# Fitting a Minibinder to a Sporocytophaga Lipoprotein

A lone tyrosine, set among aliphatic side chains and bordered by charged ones, marked the site on the target, a putative lipoprotein from Sporocytophaga. The binder was a helical miniprotein of 92 residues. All structures and binding effects were computed rather than measured.

Target sequence, possibly a single domain of the protein: MACSKPEKKELSISDFETKIKSDMDYYSMVETFGKPSKDIGRGIHIYVYELKDSTKMLVGFTDKVLYAKQINRKEEIVKDLLVGN

Starting binder: SSKNKAYEFIFTLRNAPDLPKSVIDNVAKKYKKETGFSDEQLKKIVDGFKSGKVTITAKEFKELKKKVDKVSDKELWKIVKEFVLKKLKELQ

Co-folded model of the target and the binder:
Amino acid sequence: MACSKPEKKELSISDFETKIKSDMDYYSMVETFGKPSKDIGRGIHIYVYELKDSTKMLVGFTDKVLYAKQINRKEEIVKDLLVGN
Amino acid sequence: SSKNKAYEFIFTLRNAPDLPKSVIDNVAKKYKKETGFSDEQLKKIVDGFKSGKVTITAKEFKELKKKVDKVSDKELWKIVKEFVLKKLKELQ
């Protein structure tokens, strides 16, 4: 069996719902979800993951995951995953 | 935890120019009770931070987080509210 391509994951909302935790450091996050598509933060991080359904996951990150929010194409919140860990 | 809620609030305000407005509005609405701000105050806060007229530097964020880390849940929102009110005095 050929392996899946390791650099690009097809990520779903279910992957985040089941696996994301507020105690994840950067290495754990990347091991679990792959590298984010980009970082839109300045001096602190907001990592962006593109999902299969064309939504995006915004991951607020200090030294660990702080929040994760799913945003649709209209930039509306669809899900807010880590409220008040 | 109450501390993570406070971190989310200040993190969102710091990064507001780079976030969708809906994310900022969501956080303002979600923590209205904790902050004790009126709807009118929250509108000014959101507009001020989203526009970049009011800013939180990375240094200020780290220092505020340290203060929040050191206090009980009863005191943390007082510290956050006082910080935000001080920043709002920077508006004309």

## Round 1: Asn26 to Tyr

Predicted binding after the edit of Asn26 to Tyr was about the same. On the binder's second helix, asparagine had rested against target Ile77. The longer tyrosine also reached target Lys69 and hydrogen-bonded to target Asp80, but binder Pro20 and Val23 lost some packing, which may have offset the gain. The starting design remained the running best.

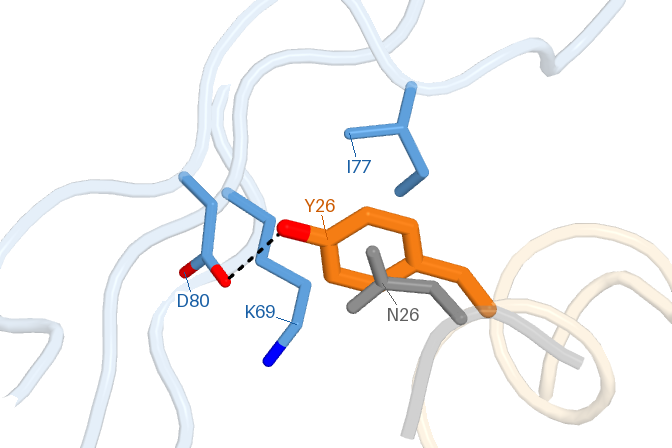
Asn26 to Tyr, with the old side chain in gray, the new one in orange, and target Lys69, Ile77 and Asp80 in blue. Here and below, any dashes link polar atoms that lie close in one sampled model; some don't hold up in repeat predictions, and the text doesn't count them.

## Round 2: Ser1 to Ala, Phe11 to Leu, Pro20 to Arg

Given Ser1 to Ala, Phe11 to Leu and Pro20 to Arg, binding was expected to be greatly diminished. Ser1 had made backbone hydrogen bonds with the target's C-terminus, Phe11 had covered its hydrophobic patch, and Pro20 had touched its Leu58 and Glu75. The variant could not be placed reliably, and no single edit could be blamed.

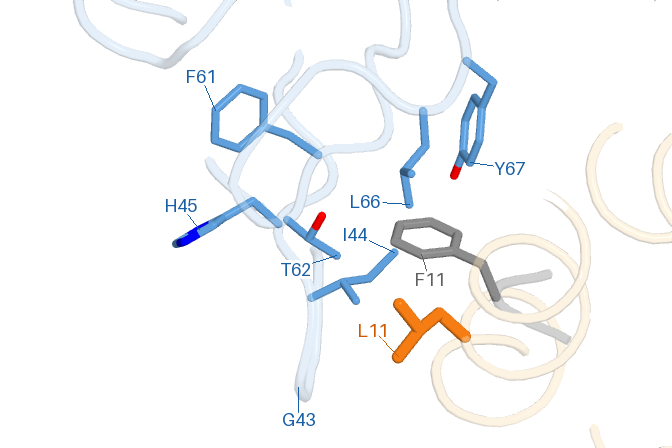
Phe11 to Leu, shown with target Ile44, Thr62, Leu66 and Tyr67.

## Round 3: Phe61 to His

In the Phe61 to His variant, predicted recognition of the target was poorer. Phenylalanine, on the binder's fourth helix, had leaned on target Ile44, which histidine only grazed. A smaller, more polar ring was probably a worse partner for that aliphatic side chain.

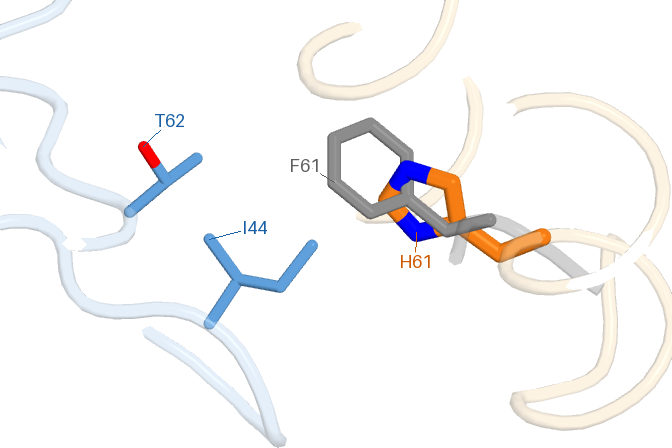
Binder Phe61 to His, shown with target Ile44 and Thr62.

## Round 4: Phe11 to Leu

The edit of Phe11 to Leu, made alone, had a favorable effect on computed binding. From the first helix, phenylalanine had spanned target Ile44, Ile46, Gly60, Thr62, Leu66 and Tyr67, whereas leucine kept only Ile44. Meanwhile, binder Arg14 gained a hydrogen bond to the backbone of target Gly41, and binder Ala58 met target Ile44. Removing the bulky ring may have let the binder settle more comfortably. Leu11 was carried forward.

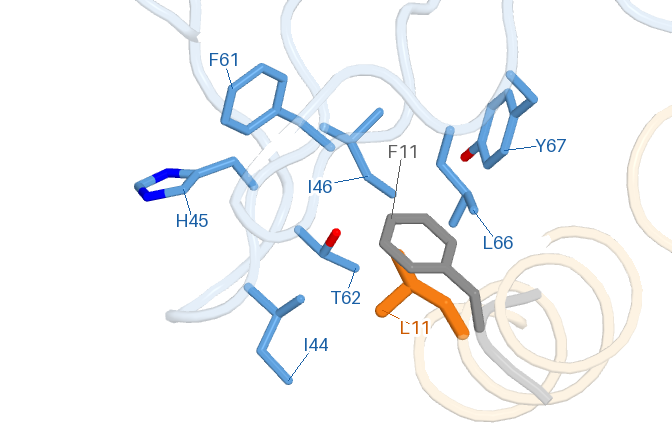
Phe11 to Leu, shown with target Ile44, Ile46, Leu66 and Tyr67.

## Round 5: Tyr7 to Ile, Lys30 to Asp, Phe61 to Tyr

Relative to the running best, Tyr7 to Ile, Lys30 to Asp and Phe61 to Tyr greatly weakened the modelled association. Tyr7 had contacted target Leu66, Lys30 had paired with target Asp80, and Phe61 had lain against target Ile44 and Thr62. The binder adopted a different pose, in which none of the replacements held a lasting contact. Repulsion between Asp30 and target Asp80 was one plausible contributor.

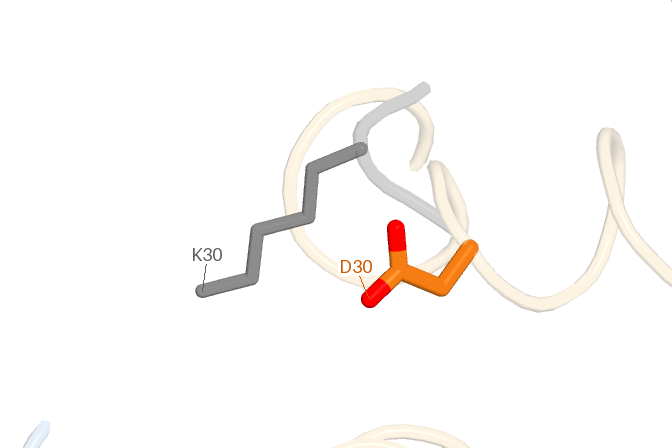
Lys30 to Asp, with the old binder laid onto the new pose and no target residue near enough to draw.

## Round 6: Asp18 to Ser

With Asp18 to Ser included, the binder was predicted to fall far short of the running best. At the end of the first helix, a salt bridge to target Arg42 gave way to a hydrogen bond with the backbone of target Ile40. Binder Arg14 also lost its bond to target Gly41. In this setting, the new bond apparently could not repay those losses.

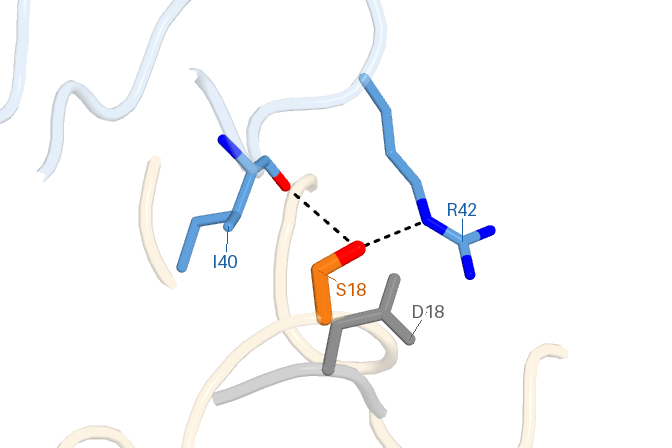
Asp18 to Ser, shown with target Ile40 and Arg42.

## Round 7: Asn4 to His

Predicted binding after Asn4 to His was sharply reduced. Histidine, early in the first helix, preserved the contact with target Leu66 and added a hydrogen bond to target Asp23, while binder Arg14 let go of target Gly41. These changes did not explain so large a decline.

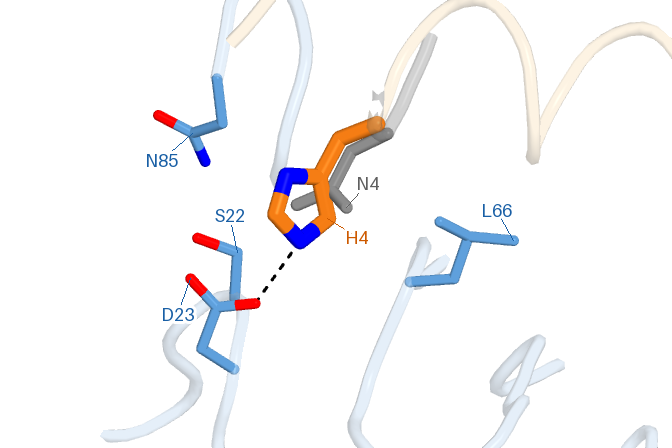
Asn4 to His, shown with target Ser22, Asp23, Leu66 and Asn85.

## Round 8: Lys5 to Arg, Tyr7 to Phe, Glu8 to Ser

Given Lys5 to Arg, Tyr7 to Phe and Glu8 to Ser, binding was expected to be essentially unaltered. Arg5 extended its reach to target Asn85, and Phe7 held target Leu66 without a hydroxyl. Ser8 gave up a salt bridge to target Lys69 but also removed a negative charge near target Asp80, changes that may have balanced. The edits were not kept.

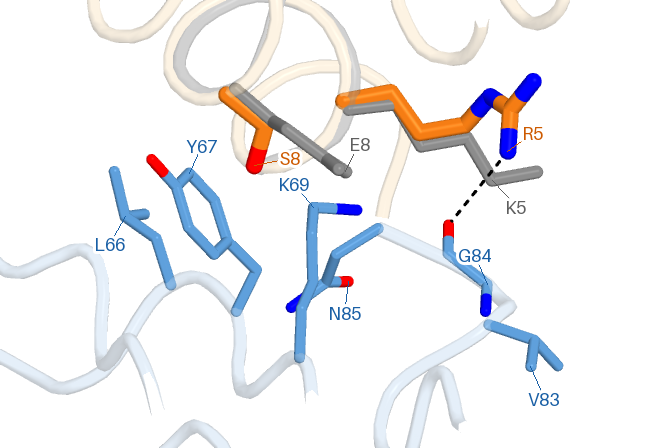
Glu8 to Ser and Lys5 to Arg, shown with target Tyr67, Lys69, Gly84 and Asn85.

## Round 9: Asp18 to Lys, Ala58 to Glu, Phe61 to His

In the variant with Asp18 to Lys, Ala58 to Glu and Phe61 to His, modelled recognition was far poorer. Lys18 set a positive side chain against target Arg42, replacing the salt bridge. Glu58 lost alanine's contact with target Ile44, although His61 still touched that residue. Both charge repulsion and added polarity beside a hydrophobic side chain could have contributed.

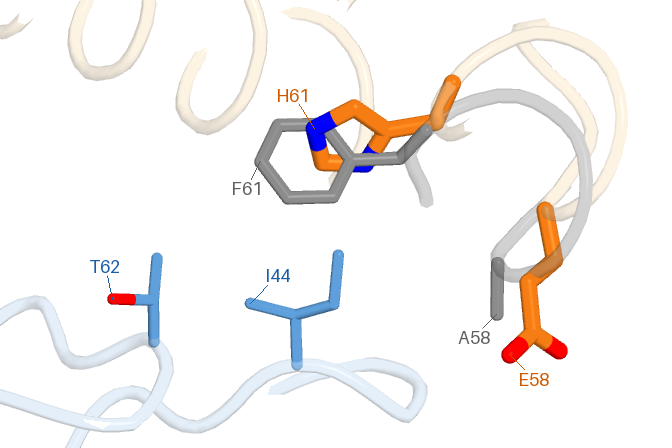
Binder Phe61 to His and Ala58 to Glu, shown with target Ile44 and Thr62.

## Round 10: Glu8 to Asp, Leu11 to His, Asn26 to Tyr

Together, Glu8 to Asp, Leu11 to His and Asn26 to Tyr had a favorable effect on predicted binding. Where leucine had touched only target Ile44, His11 also met Ile46, Gly60, Leu66 and Tyr67. It hydrogen-bonded to that tyrosine and to the backbone of target His45 and Phe61. An imidazole can both donate and accept hydrogen bonds, which plausibly suited a hydrophobic patch lined with polar groups.

Asp8 retained the salt bridge to target Lys69 and touched target Val83. Tyr26 traded a hydrogen bond to target Lys69 for one to Asp80, while lying against both. The gain belonged to the combination, and all three edits were carried forward.

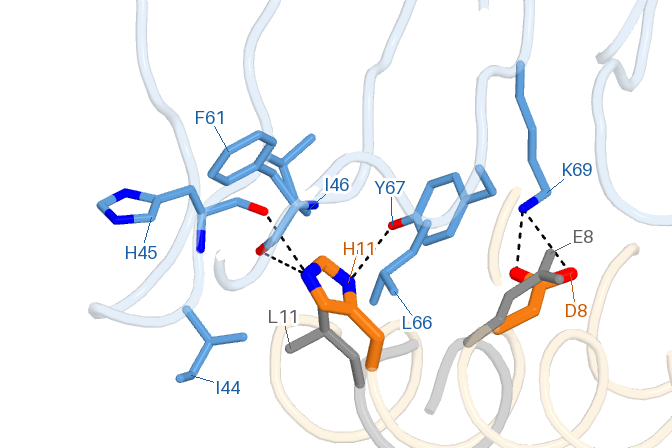
Leu11 to His and Glu8 to Asp, shown with target His45, Phe61, Tyr67 and Lys69.

## Round 11: Lys5 to Tyr, Asn15 to Gln, Pro17 to Trp

Relative to the running best, Lys5 to Tyr, Asn15 to Gln and Pro17 to Trp greatly weakened the computed association. Tyr5 and Trp17 kept their respective target partners, Val83 and Arg42. Gln15, however, lost asparagine's hydrogen bond to the backbone of target Ile44, and binder His11 lost its bond to target Phe61. The longer amide may have disturbed a closely spaced network, though it was not tested alone.

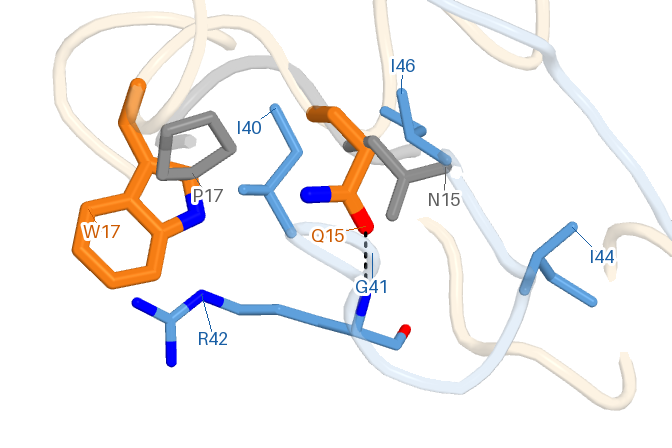
Asn15 to Gln and Pro17 to Trp, shown with target Gly41, Arg42, Ile44 and Ile46.

## Round 12: Tyr26 to Asn

With Tyr26 to Asn included, the binder was expected to trail the running best by a wide margin. Asparagine still touched target Ile77 but lost the packing against Lys69 and Asp80, along with the hydrogen bond to the latter. This reversal isolated the tyrosine: neutral in the starting design, it mattered greatly alongside binder Asp8 and His11.

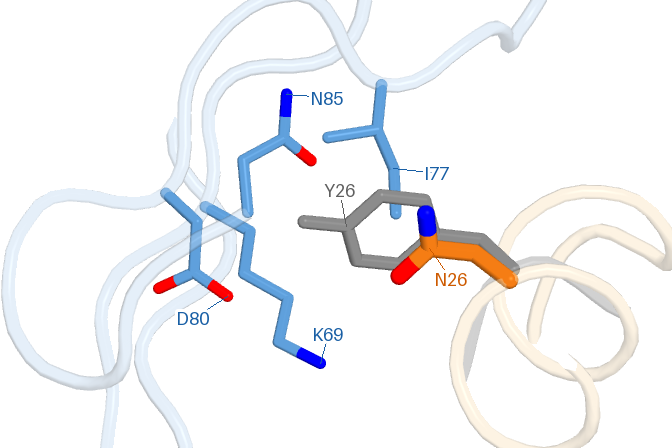
Tyr26 to Asn, shown with target Lys69, Ile77 and Asp80.

## Round 13: Lys5 to Val, Leu19 to Tyr, Tyr26 to Leu

Predicted binding after Lys5 to Val, Leu19 to Tyr and Tyr26 to Leu was severely reduced. Lys5 had rested on target Val83, and Leu19 on target Ile46. Leu26 could not supply tyrosine's hydrogen bond to target Asp80, but the variant's position was too uncertain to reveal a cause.

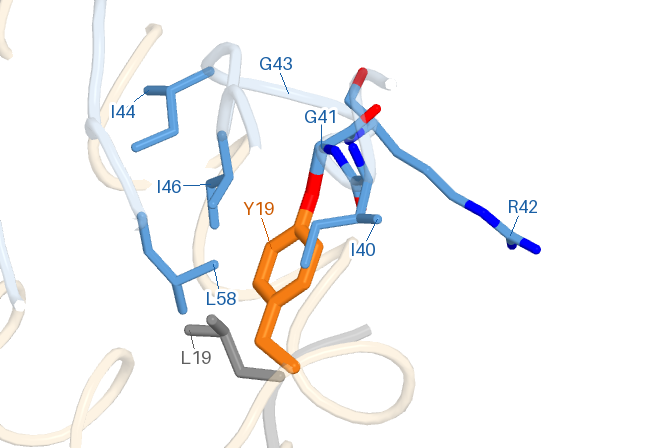
Leu19 to Tyr, shown with target Ile40, Ile44, Ile46 and Leu58.

## Round 14: His11 to Tyr, Arg14 to Tyr, Tyr26 to Arg

Given His11 to Tyr, Arg14 to Tyr and Tyr26 to Arg, binding was expected to be much diminished. Tyr11 made none of histidine's hydrogen bonds, Tyr14 lost arginine's contact with target Ile44, and the pose shifted. Arg26 formed a salt bridge with target Asp80 but no longer lay against Lys69. An oversized ring at position 11 was one possible cause.

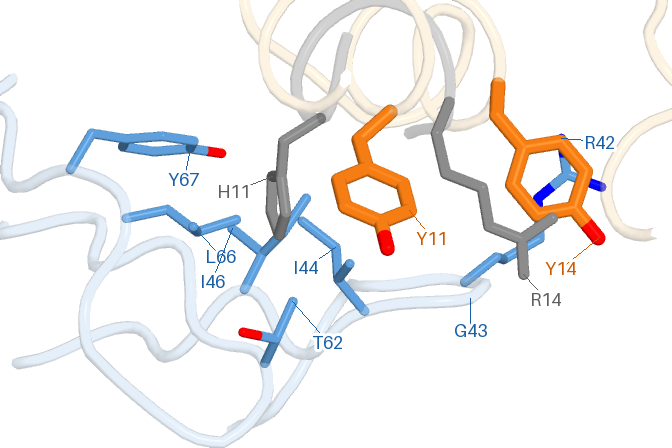
His11 to Tyr and Arg14 to Tyr, shown with target Arg42, Ile44, Leu66 and Tyr67.

## Round 15: Asp18 to Ser

In this Asp18 to Ser variant, predicted recognition of the target was better. As in round 6, serine exchanged the salt bridge to target Arg42 for a hydrogen bond to the backbone of target Ile40, but now it also nestled against both residues. The edits from round 10 may have seated the helix so that a small side chain fitted this loop. Ser18 was carried forward.

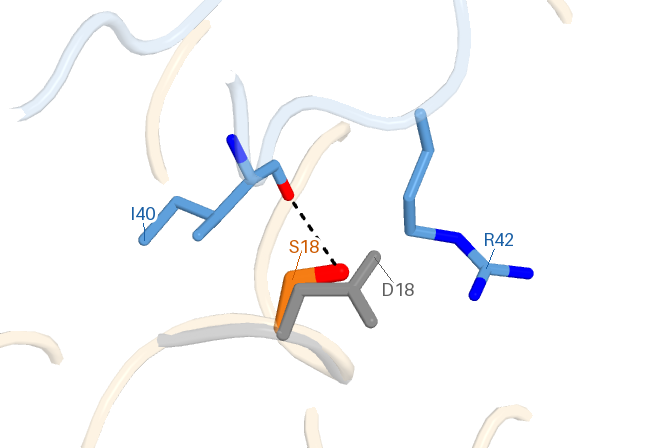
Asp18 to Ser, shown with target Ile40 and Arg42.

## Round 16: Pro20 to Leu

Pro20 to Leu had a strongly unfavorable effect on modelled binding. Proline, in the loop between the first two helices, had touched target Glu75, whereas leucine found no stable partner. Proline's rigidity may also have helped to orient the helices.

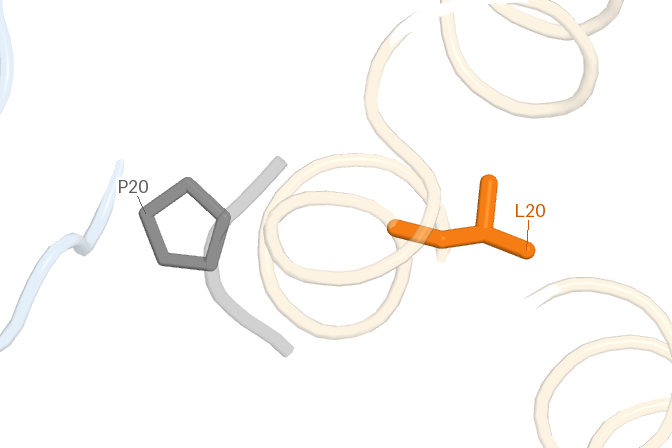
Pro20 to Leu, with the old binder laid onto the new pose and no target residue near enough to draw.

## Round 17: Leu19 to Gln

Relative to the running best, Leu19 to Gln weakened the predicted association. This loop position stayed against target Ile46 and gained a hydrogen bond to target Tyr67. Binder His11, however, lost its bond to target His45 and its contact with target Ile46, suggesting that the new interaction came at the expense of better ones.

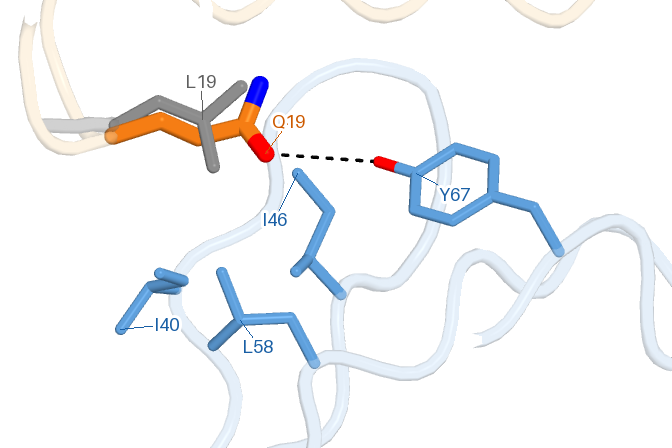
Leu19 to Gln, shown with target Ile40, Ile46, Leu58 and Tyr67.

## The resulting design

The overall best design came from round 15 and was predicted to bind far better than the start. Its net edits were Glu8 to Asp, Phe11 to His, Asp18 to Ser and Asn26 to Tyr.

Final binder: SSKNKAYDFIHTLRNAPSLPKSVIDYVAKKYKKETGFSDEQLKKIVDGFKSGKVTITAKEFKELKKKVDKVSDKELWKIVKEFVLKKLKELQ

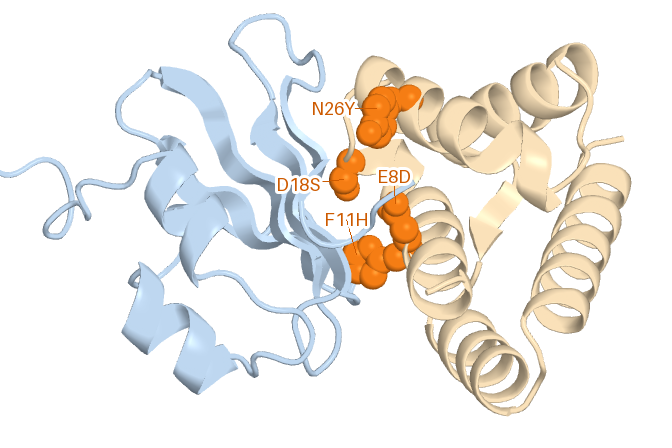
The final complex, with the target in pale blue, the binder in pale orange, and side chains that differ from the start as orange spheres.

## What the target wanted

The predictions favored an interface built around binder positions 11 and 26: a compact, hydrogen-bonding histidine beside target Tyr67, and a tyrosine spanning target Lys69, Ile77 and Asp80. Binder Arg14, Asn15 and Ser18 bonded to the backbone of the target loop from Ile40 to Ile44, although serine was favored only once Asp8, His11 and Tyr26 were present. Binder Asp8 and Lys30 supplied opposite charges for target Lys69 and Asp80.

Around this core, the predictions preferred nonpolar binder Leu19 and Phe61 against the target's isoleucines, and proline at position 20. They disfavored polar replacements at positions 19 and 61, and histidine at position 4. Tyrosine at 11, a longer amide at 15 and charge reversals at 18 or 30 also appeared worth avoiding, though each was tried only alongside other edits.